Substitutions in a minibinder against a profilin-2-like protein

An arginine stands out on a strand of the target, just ahead of a run of four acidic residues. The target is a profilin-2-like protein from carpet sharks (Orectolobiformes), and the binder is a 79-residue minibinder. All structures and outcomes here are computed predictions about the interface, not measurements.

Target sequence: MSGWPEYVKTLMGYSDVAEVAIIGQECKTVWAASENSNLGKIKSEQVTSLLGNINNLQTTGVTLGDKKYTFVRQEEDDSIPGGWSWLTLSAKTEDRTSAIVQKTCRTLIIMESKNSVTKGTNLLCYVAPTVAHLKQSGY

Starting binder: QKRKIKRTIVNDDLDDDDDDEVKFVPRLQILMAEYFKKLGKKGNENFEEEIKKLQSVMEEVAKNYNDGAFEILKKILSQ

Structure prediction before any mutation:
């Protein structure tokens, strides 16, 4: 799909969102990311770890790009196979920004807030229309 | 048949979302899926425009996690 940068641009329109990346699950590569973002530096092995055993995420935490995150919460939607459907993370930085990893059929959408005031549920609300559109498009 | 959402919390000390907020997210996801499914059946090709239109609504919904906000959203989506 040639419109991945447009999805990123749309999600970056929320005033309290700092970074966005969209990742292909199968190829494990970043299809689009916000300009000069840490999330744009996500490597394929980090995607492999993210999609792997949930217990490892819980015990060792999550590394995305150059940043480490604490695993906070997962939710599983039984309409999406493969365990968790979305994750809530907290960055291991002084500002403790919030992040989510939203799974779709073929993608991961990752969003990180500008500050600690924005909660994971805020980001999940922001991503919901994009998730619905991707599902309708087969992604 | 209804979608089932199972939740696992690992770090309660870091989870500052309250119960109403957490319960609202699955309801929102279901509503959005139904809305875009209907748009797809009508052959509407301007999903990007619809996502942009919903941005301010999602910002408002994110600030007001209650049944009132959900009912307002349902009305907007029924247009």
């Amino acid at each position: 799909m040639s419109g991945w940068p447009e999805y990123v641009k749309t999600l970056m329109g929320y005033s309290d969102v700092a970074e966005v990346a969209i990742i292909g699950q199968e190829c494990k590569t970043v299809w689009a990311a916000s300009e000069n973002s840490n999330l744009g530096k996500i490597k394929s092995e980090q995607v492999t770890s993210l999609l792997g055993n949930i217990n490892n995420l819980q015990t060792t935490g999550v590394t995305l790009g150059d940043k480490k995150y604490t695993f906070v919460r997962q939710e599983e939607d039984d309409s999406i196979p493969g365990g968790w459907s979305w994750l809530t993370l907290s960055a291991k930085t002084e500002d403790r920004t919030s992040a989510i990893v939203q799974k779709t059929c073929r993608t991961l959408i990752i969003m990180e807030s500008k500050n600690s005031v924005t909660k994971g549920t805020n980001l999940l609300c922001y991503v919901a229309p994009t998730v619905a559109h991707l599902k309708q498009s087969g992604y | 048949q209804k979608r089932k959402i199972k939740r696992t919390i690992v770090n309660d000390d870091l989870d500052d979302d309250d119960d109403d907020e957490v319960k609202f997210v699955p309801r929102l996801q279901i509503l959005m899926a139904e809305y875009f499914k209907k748009l797809g059946k009508k052959g509407n090709e301007n999903f990007e425009e619809e996502i942009k239109k919903l941005q301010s609504v999602m910002e408002e919904v994110a600030k007001n996690y209650n049944d009132g906000a959900f009912e307002i959203l349902k009305k907007i989506l029924s247009q």

That arginine is Arg73. The binder lays its own strand alongside it, reaches target Lys119 and Thr121 with an acidic loop, and sets two helices against the target helix carrying Cys125 and Pro129. Each variant is made from the template, the best binder so far.

1. Predicted binding after Arg3Lys/Asp15Ile/Glu21Tyr/Ala62Phe is on par with the template's. Binder positions 3, 15 and 21 give up salt bridges to target Asp77, Arg73 and Lys119, and Phe62 only grazes target Asn122. Either those bridges add little, or gains elsewhere, such as a hydrogen bond from binder Glu59 to the target Ser15 backbone, compensate.

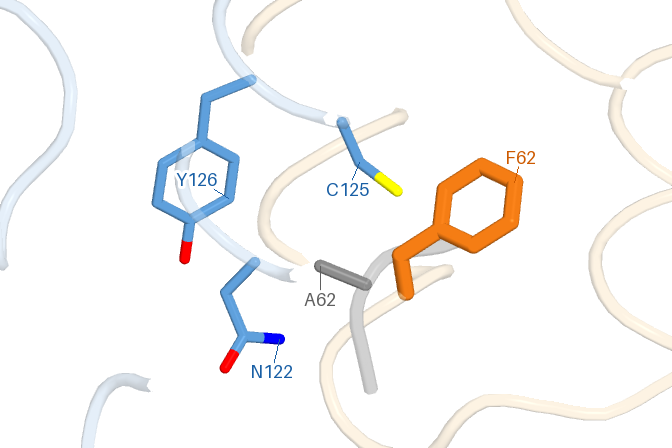
Ala62Phe, with the old side chain gray, the new one orange, and target Asn122, Cys125 and Tyr126 blue. The close-ups each come from a single predicted structure, whose polar contacts are dashed; the text follows the consensus of the predictions, so the two can differ.

2. Computed affinity following Leu14Val/Ala62Ser turns out essentially unchanged. In the binder's loop, valine keeps leucine's contact with target Thr70 and adds Val72. On the second helix, serine reproduces alanine's backbone hydrogen bond to target Asn122 and its packing against Cys125, as befits a similarly small residue.

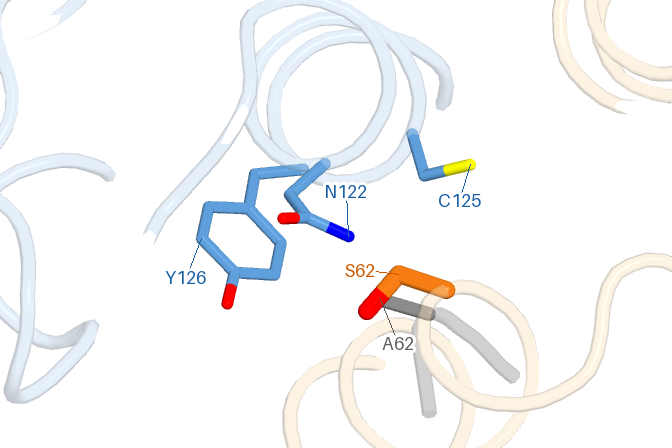
Ala62Ser beside target Asn122, Cys125 and Tyr126.

3. Asp15Phe/Val25Ile/Leu28Lys/Ile51Glu is predicted to make the design bind far worse. No reliable pose emerges, so only the old contacts can guide us. Binder Leu28 lies against target Cys125 and Ala128, and binder Ile51 against target Thr10 and Pro129. Burying charges on this largely nonpolar surface is a plausible cause, though neither substitution is isolated.

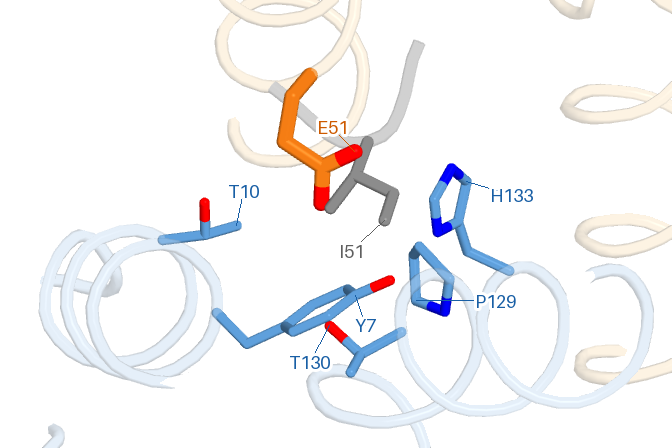
Ile51Glu with target Tyr7, Thr10, Pro129 and His133.

4. Should Arg7Gly/Lys37Phe/Glu59Ala/Ala62Glu be adopted, the target is expected to be held more weakly. Trimming binder Glu59 removes its packing against target Tyr14. The new Glu62 hydrogen-bonds to target Tyr126 but sits near target Asp16, where repulsion may outweigh the gain. Binder Gly7 makes backbone hydrogen bonds yet could loosen the strand, while position 37 stays peripheral.

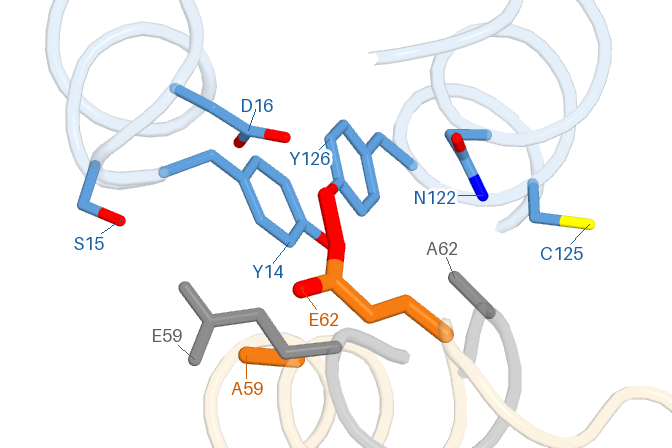
Ala62Glu and Glu59Ala near target Tyr14, Asp16, Asn122 and Tyr126.

5. Asp18Thr/Glu48Met leaves the design a stronger predicted binder, and it becomes the template. Glutamate at binder position 48 faces a like charge in target Glu6; methionine removes that conflict and spreads across target Glu6, Tyr7 and Thr10. Position 18 makes no lasting contact either way, so methionine offers the readier explanation, although the pair is only tested together.

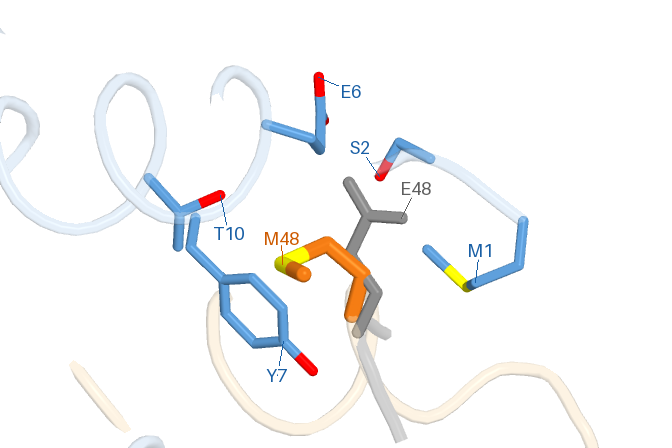
Glu48Met beside target Glu6, Tyr7 and Thr10.

6. Consider Thr8Tyr/Asp17Gln/Gln29Tyr/Ile51Asn. It hardly changes modelled binding. Binder Tyr29 keeps the hydrogen bond to target Gln102 and adds packing against Ile80, Trp86 and Ala128, while binder Asn51 stays on target Pro129 and bonds to Thr130. Positions 8 and 17, however, lose hydrogen bonds to target Glu75 and Thr121, so gains and losses may cancel.

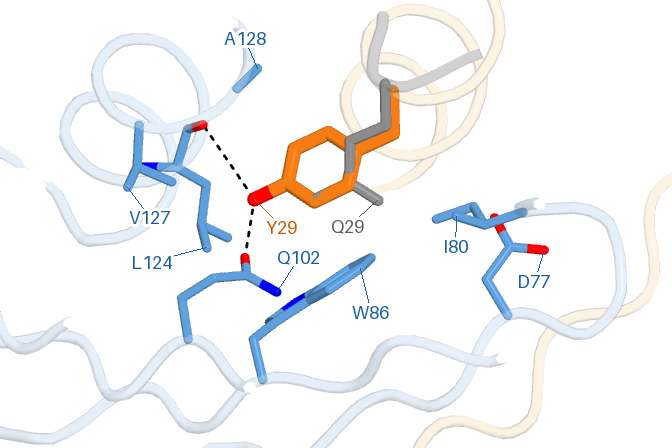
Gln29Tyr among target Ile80, Trp86, Gln102 and Ala128.

7. Binding after Asp19His/Glu21Phe is computed to be level with the template's. Binder Phe21 trades the salt bridge to target Lys119 for packing against Cys125, and still rests on Thr121. Neither residue at position 19 engages the target steadily. As with tyrosine earlier, an aromatic ring seems an acceptable replacement for the charge at position 21.

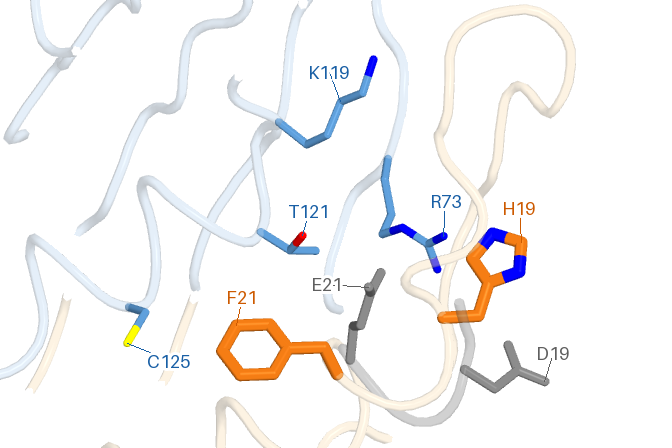
Glu21Phe and Asp19His with target Arg73, Lys119, Thr121 and Cys125.

8. Predicted affinity following Met32Thr/Lys37Gln/Gln55Asp/Ala62Phe turns out lower. The binder's shorter Thr32 no longer reaches target Ala128. Its Asp55 bonds to target Tyr14 but loses both the packing and the backbone hydrogen bond at target Thr10. Since Phe62 also occurs in a neutral variant and position 37 remains marginal, the lost reach is the likelier cause.

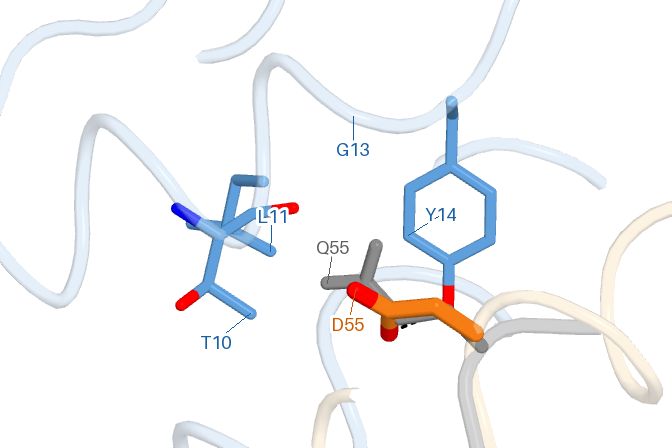
Gln55Asp beside target Thr10, Gly13 and Tyr14.

9. Met58Arg/Ala62Pro makes the design bind worse in the prediction. Binder Met58 nestles among target Tyr14, Cys125, Tyr126 and Pro129, whereas arginine merely brushes the first two. Proline at position 62 loses the backbone hydrogen bond to target Asn122. A charge in a hydrophobic hollow and a proline in a helix could each do harm.

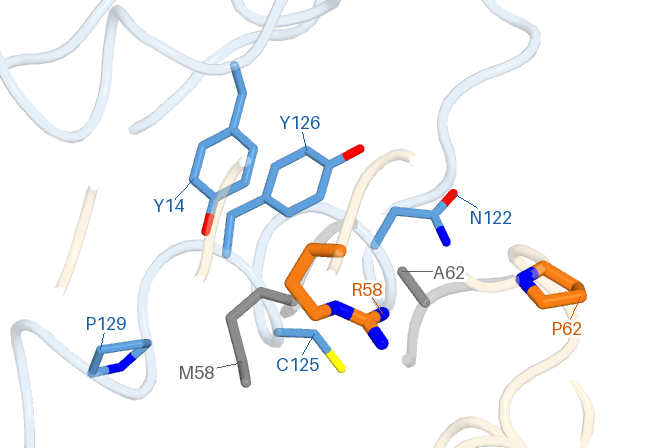
Met58Arg and Ala62Pro with target Tyr14, Asn122, Cys125, Tyr126 and Pro129.

10. With Asn11Gly/Asp17Ala/Gln29Leu/Val61Pro, the target is expected to be held far more weakly. The binder cannot be placed with confidence. The substitutions remove side chains that hydrogen-bond to the target's Phe71 backbone, Thr121 and Gln102, and put a proline in the second helix. Lost polar anchors, a distorted helix or both may be responsible.

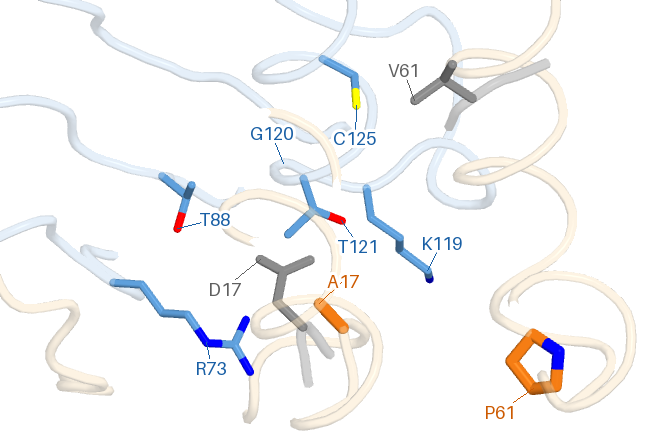
Asp17Ala and Val61Pro with target Lys119, Thr121 and Cys125.

11. Arg3Thr/Met32Gln leaves an about equally good predicted binder. Position 3 only skims target Asp78, before and after. Binder Gln32 keeps methionine's contact with target Pro129 but lets go of Ala128, which suggests that the Ala128 contact is dispensable and does not by itself explain variant 8.

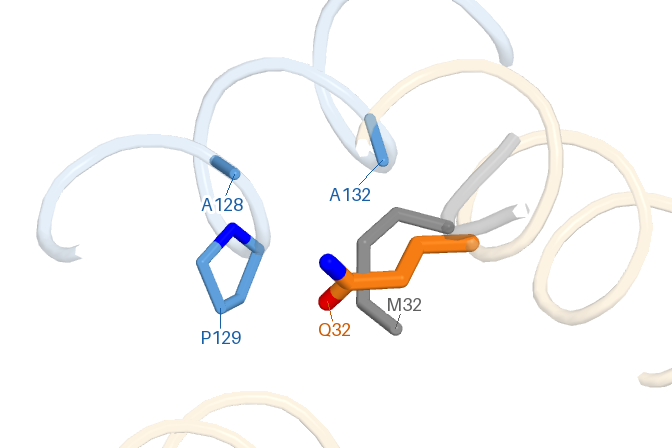
Met32Gln beside target Ala128, Pro129 and Ala132.

12. Take Met32Tyr/Leu54Trp. It makes no real difference to computed binding. Binder Tyr32 stays against target Pro129, while Trp54 loses leucine's contact with that proline and finds no steady replacement. The larger rings gain no new partners, so extra bulk appears tolerated here without being useful.

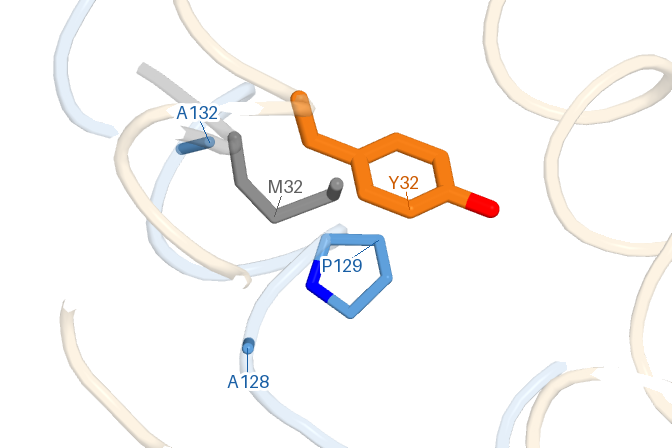
Met32Tyr beside target Ala128, Pro129 and Ala132.

13. Modelled binding after Arg3Leu/Glu45Ser is comparable to the template's. Both positions lie in binder loops. Position 3 exchanges a glancing contact with target Asp78 for one with Glu76, and position 45 has no persistent partner in either form, so there is probably little to gain or lose.

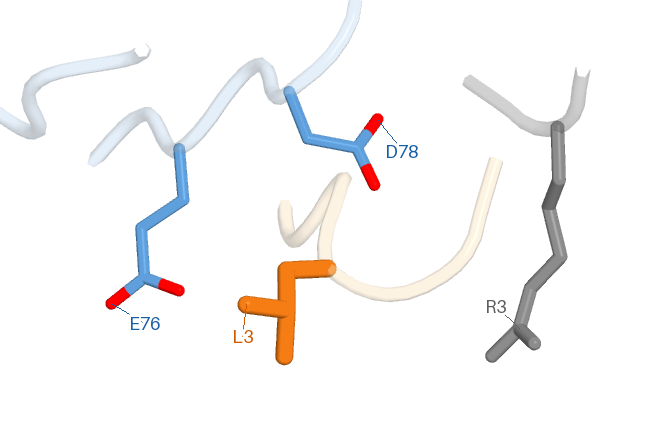
Arg3Leu near target Glu76 and Asp78, with the old binder laid onto the new pose.

14. Affinity following Thr8Val/Val10Leu is predicted to stay about the same. The binder strand rearranges its pairing: Val8 loses threonine's hydrogen bond to target Glu75 and takes over from binder Ile9 the backbone bond to target Gln74. Position 10 moves from target Arg73 to Gln58 and Phe71, pairing with the Val72 backbone. The two arrangements seem roughly equivalent.

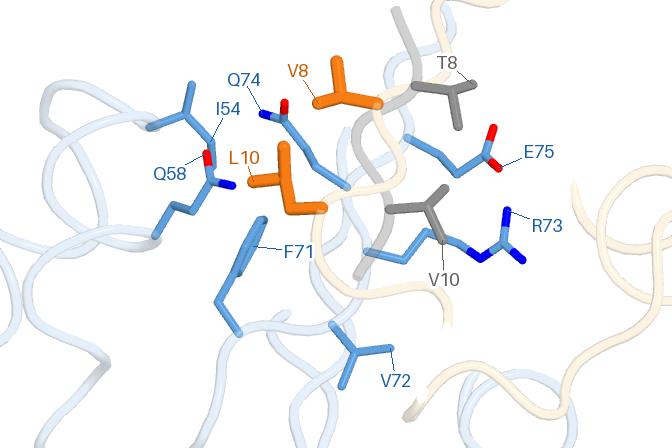
Thr8Val and Val10Leu along target Gln58, Phe71, Val72, Gln74 and Glu75.

15. Ile5Asp/Arg7His makes the design bind much the same in the model. Binder Asp5 loses isoleucine's contact with target Asp78, unsurprisingly for two acids. Binder His7 lies against target Glu75 and Trp86, where arginine pairs with the backbone of target Glu76. Neighbouring strand residues find new partners, which may absorb the losses.

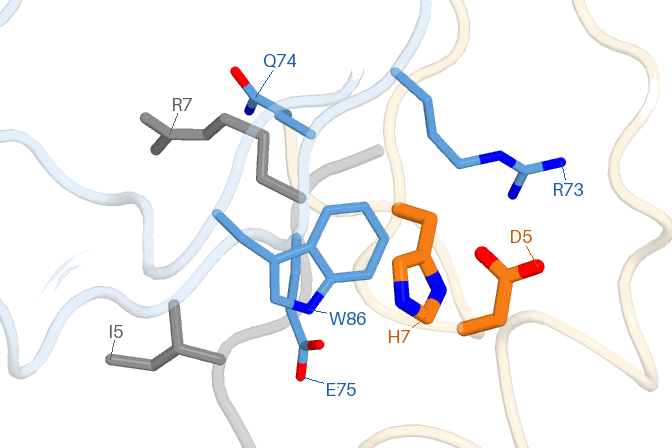
Arg7His and Ile5Asp near target Arg73, Glu75 and Trp86, with the old binder laid onto the new pose.

16. Should Pro26Arg/Met58Ile be adopted, the target is predicted to be held more tightly, and this variant becomes the template. Binder Pro26 scarcely reaches target Asp77, whereas arginine forms a salt bridge with target Glu75; removing proline may also steady the first helix. Binder Ile58 keeps hydrophobic contact with target Cys125, Tyr126 and Pro129, though not Tyr14. The two contributions cannot be separated.

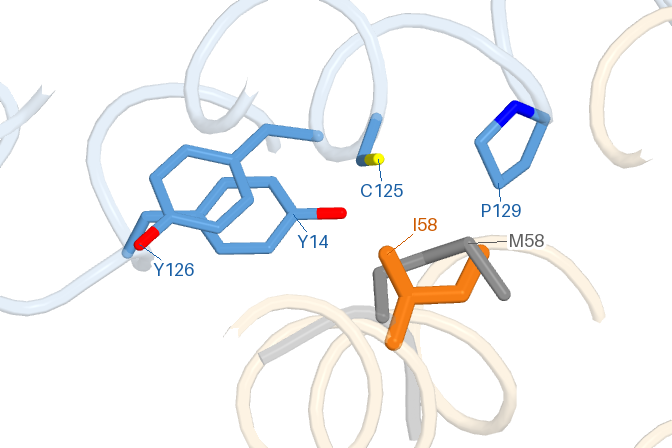
Met58Ile among target Tyr14, Cys125, Tyr126 and Pro129.

17. Asp15Leu/Arg26Tyr leaves a binder of similar computed strength. Position 15 loses its salt bridge to target Arg73, but binder Asp17 picks one up. Binder Tyr26 replaces the bridge to target Glu75 with a hydrogen bond and leans on target Trp86. A positive charge at position 26 therefore seems optional.

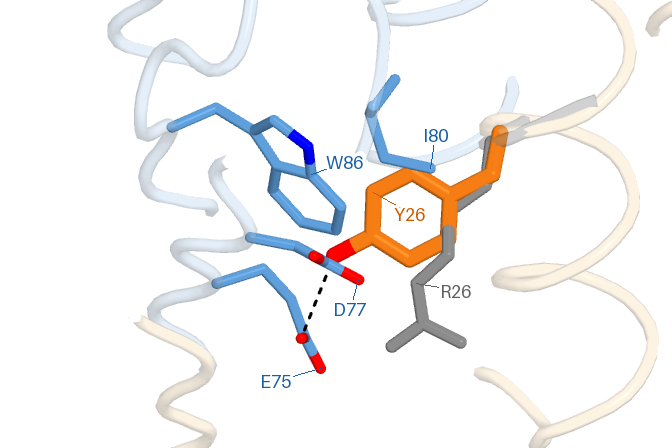
Arg26Tyr with target Glu75, Asp77, Ile80 and Trp86.

18. Consider Lys4Arg/Asp15Asn/Gln55Arg/Tyr65Gln. It helps predicted binding and is carried forward. Binder Arg55 keeps the hydrogen bond to the target Thr10 backbone and extends its packing to Gly13, while binder Arg4 settles against target Ser79. Binder Asn15 holds target Arg73 by a hydrogen bond instead of a salt bridge, and Gln65 keeps only a bond to target Thr121. New backbone pairing between binder Ile5 and target Asp78 may contribute, but no single substitution can be credited.

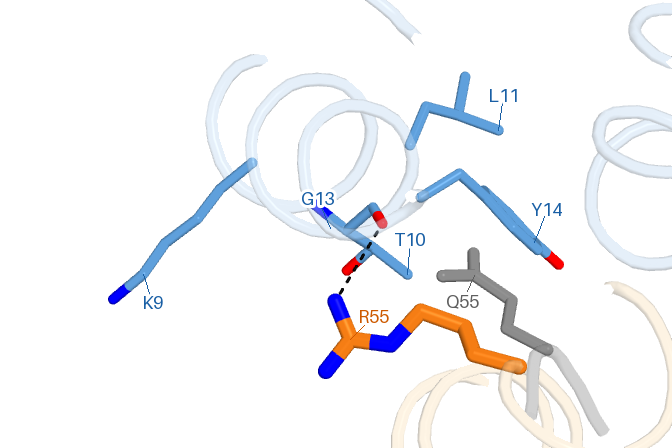
Gln55Arg beside target Thr10, Gly13 and Tyr14.

The best design overall is variant 18, which carries Lys4Arg/Asp15Asn/Asp18Thr/Pro26Arg/Glu48Met/Gln55Arg/Met58Ile/Tyr65Gln and is predicted to bind far better than the starting binder.

Final binder: QKRRIKRTIVNDDLNDDTDDEVKFVRRLQILMAEYFKKLGKKGNENFMEEIKKLRSVIEEVAKNQNDGAFEILKKILSQ

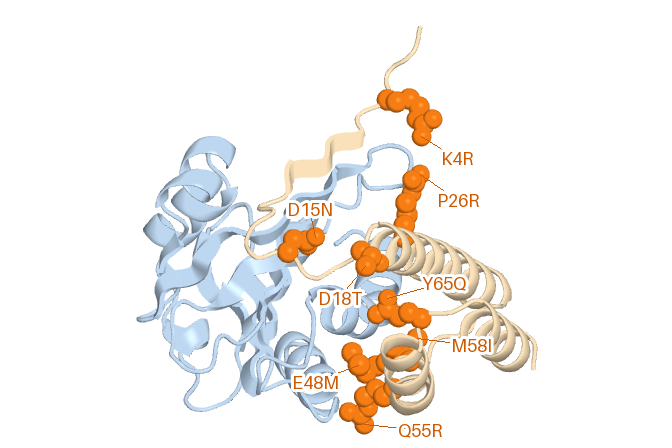
The whole final complex, with the target pale blue, the binder pale orange, and side chains that differ from the start as orange spheres.

For this target, the predictions favor a hydrophobic helical face edged with polar contacts. Binder Leu28, Phe36, Ile51 and Ile58 cover the target helix from Cys125 to His133, and an uncharged Met48 suits the patch around target Glu6. Long side chains appear welcome at position 55, reaching target Thr10 and Gly13, and at position 26, where arginine or tyrosine can engage the target's acidic run. The binder strand and its flanks pair with the target backbone from Val72 to Asp78, and binder Asn11, Asp17 and Gln29 supply hydrogen bonds, though the last two can be exchanged for other polar residues. Positions 3, 15, 21 and 32 accept varied chemistry, and a small residue is sufficient at 62.

With the caveat that the substitutions come in groups, the predictions argue against charges at binder positions 28, 51 and 58, acids at 48, 55 and 62, and proline within either helix.